The target was a thioredoxin domain protein.

Target sequence: MKIDIYTTSGCVYCARAKAVLDCLRHPYTVKPVEGEDKKKFMDDLQAQFKIKDSERTFPKIFIDGRLILGFDDLKKEVIRGNIKRA

Starting nanobody, numbered sequentially along the chain: QVQLQESGGGLVQPGGSLRLSCAASGGTDDSGQMSWVRQAPGEGREWVSSILWIGGWTFYADSVKGRFTIARDNVKNTLYLLMDSLKSDDTAVYYCAKADPTYSSEGLDHWGQGTQVTVSS

Predicted structure:
């Protein structure tokens, strides 16, 4: 299971998402998005996955190249047992 | 309804290269995500690589990163997997698959029939 987390500077929920994965000892890759790249990143995601304007926030989390959205959705996957403690 | 047809599999020696193709027909839209998934004999399916239709973002399993390249030709509606430095562990049936544009935990919705890749000396 490959977990990619797209983050930006000053993102509290990005830090929380990393903390959850660290606690589970599940590996993940951090992919920073900064400056002008943030708008293009969110425009691409919105066109691809039809996310709402209110969901144009960080983090963005992918499992095996599939977008599961953000921190609240990561927590749901953990609660559902889809991301297991290593 | 999307129809996916893989081709380009075959027998190759270790260290060799192959290019897999996946022809998409039946109304593939711009918001879909395309993936390659493989299944070795007696094993479950293993995700290999994905590409977003918009933006050209690519994702790779750690086992293939640096050796495989996923690409898409939007004019031909064709997905490619360029496989270099092939190893015996890459022997599998390779499937092209597409997910609807959702961000739930659901898996891939549409699958091709698969193409056999065999890496053997």

All structures and outcomes described here were predicted by a model rather than measured, and real binding may differ.

The first trial made L52I in CDR2 of the starting design, where Leu52 rested against the target's Gln48 and Phe49. The variant ranked worse, and the start remained the running best. The complex could not be modelled with confidence. Isoleucine is the same size as leucine but branches closer to the backbone, so shape probably mattered here as well as hydrophobicity.

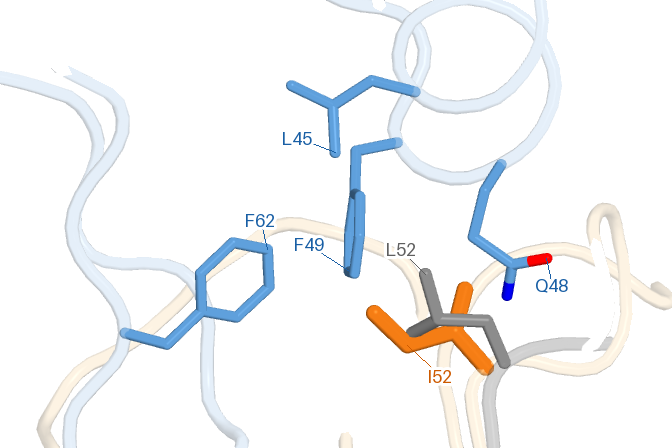
L52I is shown with the old side chain in gray, the new one in orange, and target residues Leu45, Gln48, Phe49 and Phe62 in blue. Dashes in these pictures mark polar contacts in a single prediction; the text goes by what most predictions agree on, which may be fewer bonds.

Trial 2 introduced E106W in CDR3, where the backbone of Glu106 hydrogen-bonded to the target's Arg66. The predicted effect was negative, and no reliable pose emerged. Tryptophan can make the same backbone bond, so the cost may have come from its bulk or from removing a negative charge near the arginine.

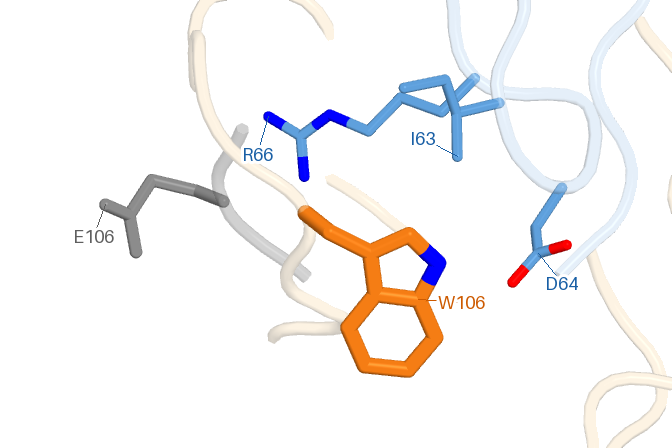
E106W is shown with target residues Ile63, Asp64 and Arg66.

In trial 3, W57S replaced a CDR2 tryptophan that lay against the target's helical residues Phe41, Asp44 and Leu45. This design ranked far worse. Its placement on the target was uncertain, plausibly because a small, polar serine could not cover the surface that the indole ring had buried.

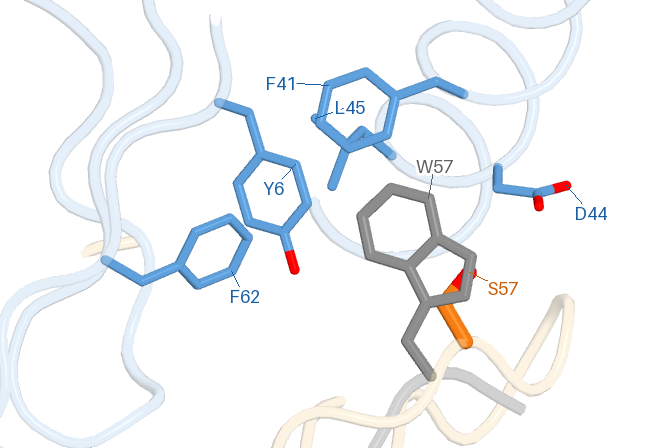
W57S appears beside the target's Tyr6, Phe41, Asp44, Leu45 and Phe62.

Trial 4 tested Q33W in CDR1. Gln33 hydrogen-bonded to the backbone of the target's Gly65 and leaned on its Arg66. The predicted effect was strongly negative, with no dependable binding geometry. The large ring probably could not reproduce the amide's bond to this loop.

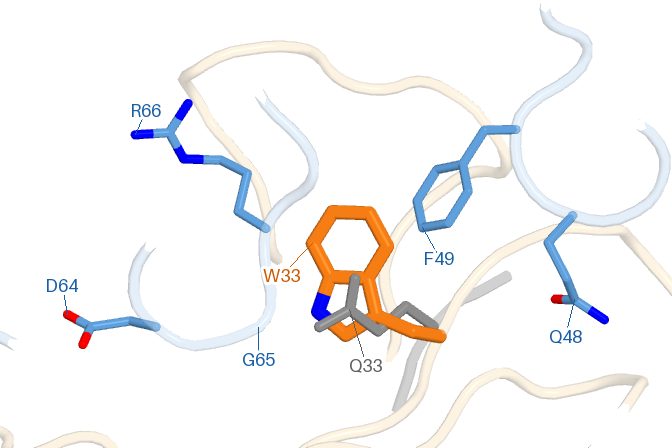
Q33W is drawn with target residues Gln48, Phe49, Asp64, Gly65 and Arg66.

Trial 5, F59Y, added a hydroxyl to a CDR2 ring that sat against the target's Phe62 and Gly65. The variant ranked far worse and could not be placed confidently. So large a response to so small a change suggested a snug site, with no room or no polar partner for the hydroxyl.

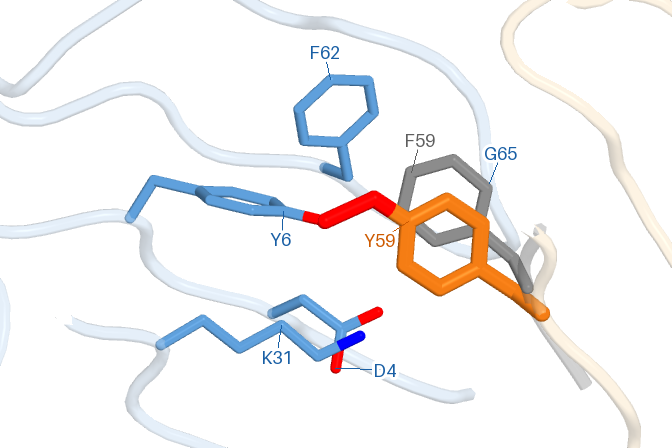
F59Y is shown among target residues Asp4, Tyr6, Lys31, Phe62 and Gly65.

Trial 6 combined S31F in CDR1 with F59I. Ser31 made a backbone hydrogen bond to the target's Gln48, while Phe59 covered the target's Phe62 and Gly65. Together the mutations had a strongly negative predicted effect and left the pose unresolved. Loss of the flat ring would fit the sensitivity already seen at position 59, but S31F could also have contributed.

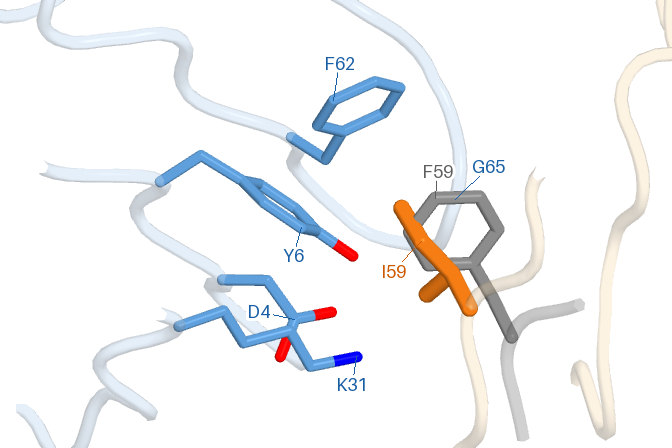
F59I is shown among target residues Asp4, Tyr6, Lys31, Phe62 and Gly65.

Trial 7 paired G32R in CDR1 with L108V in CDR3. Gly32 only grazed the target's Gln48, as Leu108 did its Arg66. The ranking was essentially unchanged, and neither mutation was kept. Neither new residue held a steady contact. Elsewhere, the binder's Pro101 met the target's Phe49, and the binder's Tyr103 traded packing against target residues Leu67 and Leu69 for contact with Ile68 and a backbone-to-backbone hydrogen bond with Leu67. These shifts may have balanced out.

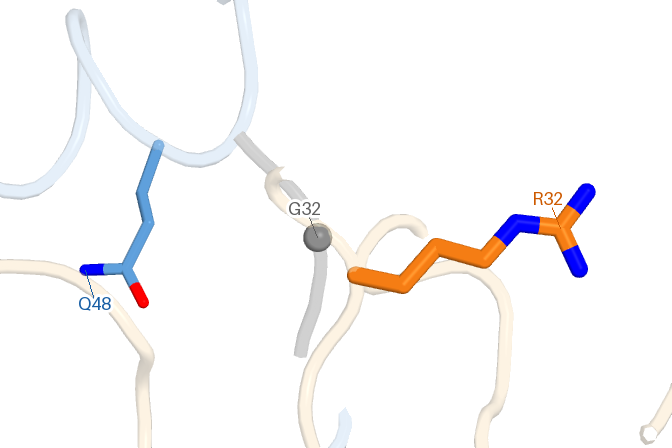
G32R appears with the target's Gln48.

Trial 8 made W57T, replacing the indole that covered the target's Phe41, Asp44 and Leu45. It ranked far worse than the running best, and the model settled on no trustworthy pose. Threonine offers one more methyl group than serine, apparently still far too little to substitute for a broad ring.

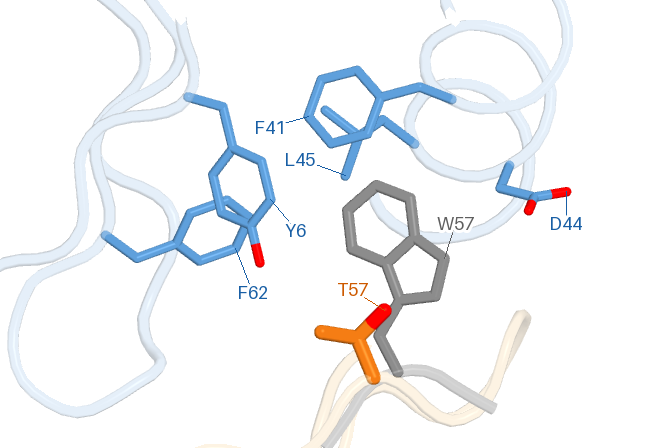
W57T appears beside the target's Tyr6, Phe41, Asp44, Leu45 and Phe62.

In trial 9, Y103G removed a CDR3 side chain that touched the target's Phe49, Ile51, Leu67 and Leu69 and hydrogen-bonded to its Glu55. The predicted effect was strongly negative. Without a reliable structure, the lost contacts could not be assumed to be the cause. Glycine also frees the backbone and may have loosened the conformation of CDR3.

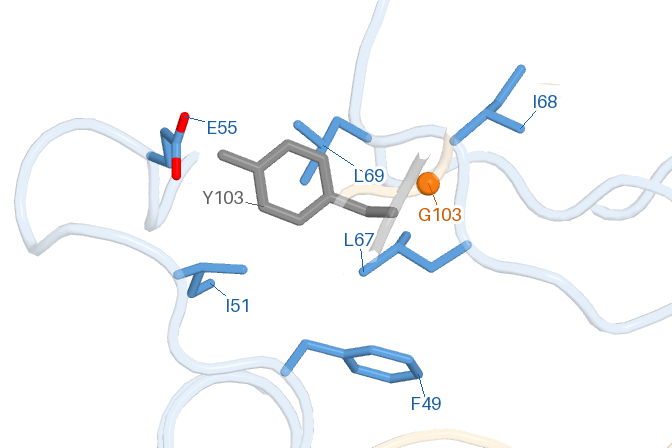
Y103G is drawn with target residues Phe49, Ile51, Glu55, Leu67, Ile68 and Leu69.

Trial 10 combined W53T in CDR2 with P101T in CDR3. Trp53 bonded to the target's Gln48 through its backbone, and Pro101 lightly brushed target residues Gln48, Phe49 and Lys50. The predicted effect was neutral, so the start remained the running best. Thr53 kept the backbone bond and added another hydrogen bond to Gln48, Thr101 had no lasting contact, and the binder's Gln33 lost its bond to the target's Gly65. The indole at position 53 appeared dispensable.

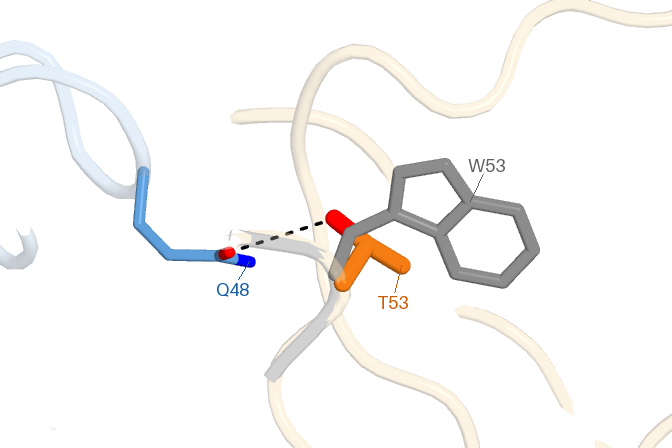
W53T is shown next to the target's Gln48.

Trial 11 introduced Q33H at the glutamine that bonded to the target's Gly65 backbone and touched its Arg66. The design ranked far worse, with no well-defined complex. Histidine can form hydrogen bonds, but its rigid ring probably lacked the reach or orientation of the glutamine amide.

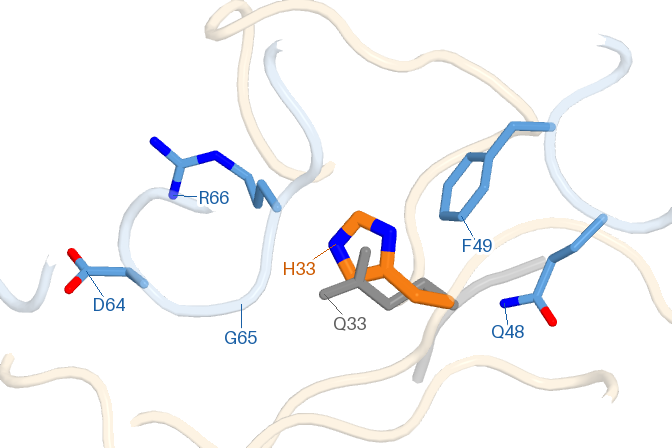
Q33H is drawn with target residues Gln48, Phe49, Asp64, Gly65 and Arg66.

Trial 12 made W53L and Y103L together. Trp53 supplied a backbone bond to the target's Gln48, and Tyr103 contacted target residues Phe49, Ile51, Glu55, Leu67 and Leu69. The pair ranked far better and became the running best. Leu53 only skimmed Gln48, and Leu103 had no steady target contact. The binder's Thr58 gained a backbone hydrogen bond to the target's Lys31, its Phe59 reached the target's Asp4, and its Lys65 came near the like-charged target Lys2. These contacts did not readily explain the gain, and neither mutation could be credited alone. The leucines may have let the loops settle more favorably without the flexibility of glycine.

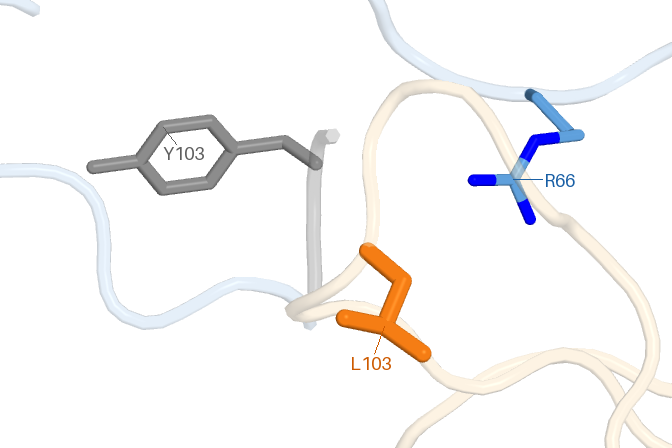
Y103L is shown with the target's Arg66, the old binder laid onto the new pose.

Trial 13 added G55A to that design, at a CDR2 glycine in marginal contact with the target's Asp44. The predicted effect was positive, and the mutation was carried forward. Ala55 rested on Asp44 and made a backbone hydrogen bond to the target's Gln48. The binder's Trp57 shifted from the target's Tyr6 onto Asp44, Leu45 and Phe62, while the recently gained contacts of binder residues Thr58 and Phe59 disappeared. The methyl group likely filled a small gap and steadied the loop against the helix.

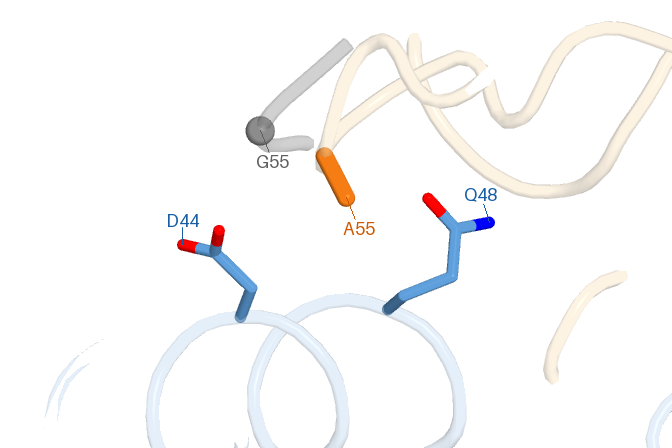
G55A appears with target residues Asp44 and Gln48.

Trial 14 tested A99W at a CDR3 alanine with no persistent target contact. It ranked far worse than the new running best. Trp99 and the binder's Gln33 both gained packing against the target's Arg66, and binder residues Asp30 and Gly32 gained backbone bonds to the target's Gln48. However, the binder's Ser105 lost its backbone bond to Arg66, and its Asp62 no longer lay against the target's Lys2. The added bulk may have disturbed the binder's seating in a way that new contacts could not offset.

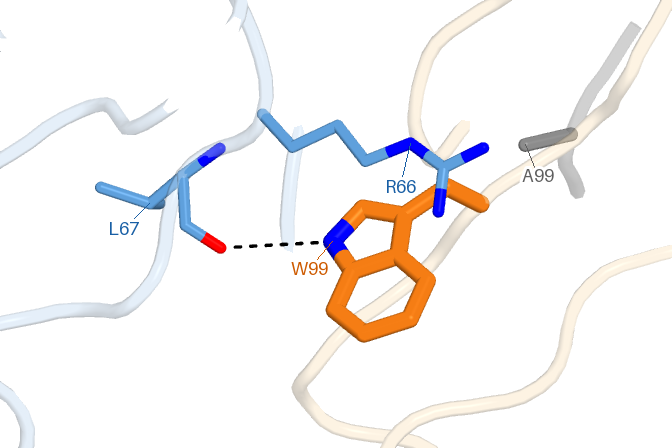
A99W is shown beside target residues Arg66 and Leu67.

In trial 15, Q33A removed the amide that hydrogen-bonded to the target's Gly65 backbone. A strongly negative predicted effect followed, and the binder's position became uncertain. With alanine, histidine and tryptophan all faring poorly, crowding alone seemed a less likely explanation than a need for glutamine's length and bonding geometry.

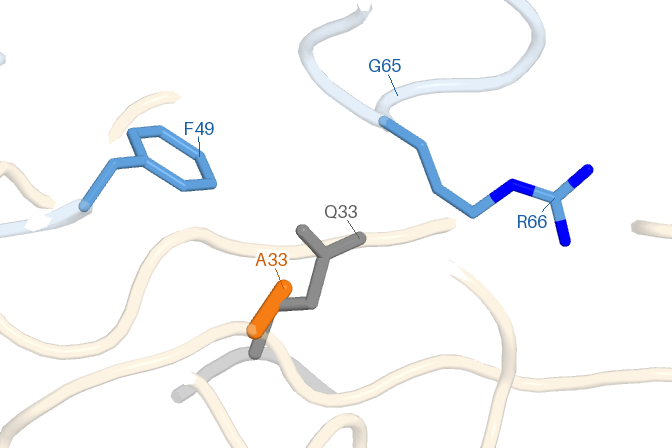
Q33A is drawn with the target's Phe49, Gly65 and Arg66.

Trial 16 made L52F at the leucine lying against the target's Gln48 and Phe49. The variant ranked far worse and was not kept. Phe52 retained both contacts and also reached the target's Phe62 and Gly65, so lost packing at this position did not account for the result. Taken with L52I, it suggested a site fitted to leucine's shape.

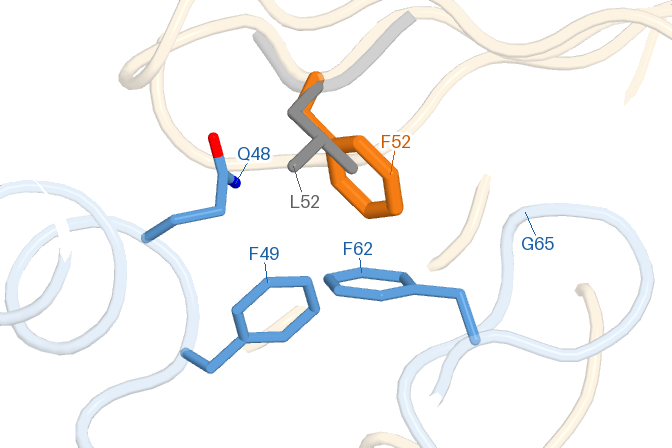
L52F appears among target residues Gln48, Phe49, Phe62 and Gly65.

The best design overall came from trial 13 and carried W53L, G55A and Y103L. It ranked far better than the start, and its interface was predicted with confidence.

Final sequence: QVQLQESGGGLVQPGGSLRLSCAASGGTDDSGQMSWVRQAPGEGREWVSSILLIAGWTFYADSVKGRFTIARDNVKNTLYLLMDSLKSDDTAVYYCAKADPTLSSEGLDHWGQGTQVTVSS

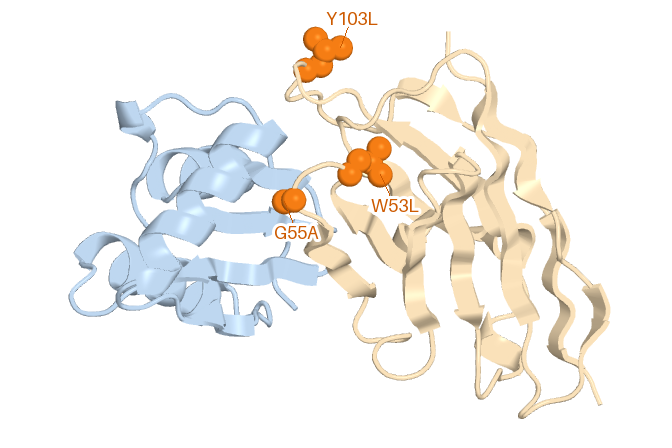
The final complex is shown with the target in pale blue, the binder in pale orange, and the side chains that differ from the start as orange spheres.

Overall, the predictions favored a binder whose CDR2 fitted closely against the target's helix from Phe41 to Phe49 and the nearby Phe62. On the binder, this meant leucine at 52, a broad tryptophan ring at 57, phenylalanine without a hydroxyl at 59, and alanine rather than glycine at 55, with Ile54 lying against the target's Ala47 and Gln48.

Polar contacts completed the favored interface. The target's Gln48 bonded to the backbones of binder residues Gly32, Ile54 and Ala55. The target loop of Asp64, Gly65 and Arg66 bonded, respectively, to the binder's Trp47, Gln33 and Ser105 backbone, and glutamine was strongly preferred at 33. Framework residues Trp47 and Asp62, neither of which was varied, also met the target's Lys2, the aspartate through a salt bridge.

Leucines at binder positions 53 and 103 were favored as a pair despite making little direct contact. The predictions argued against small polar residues at 57, glycine at 103, tryptophan at 99 or 106, and even conservative changes at 52 or 59. Extra contacts alone did not make a design rank better.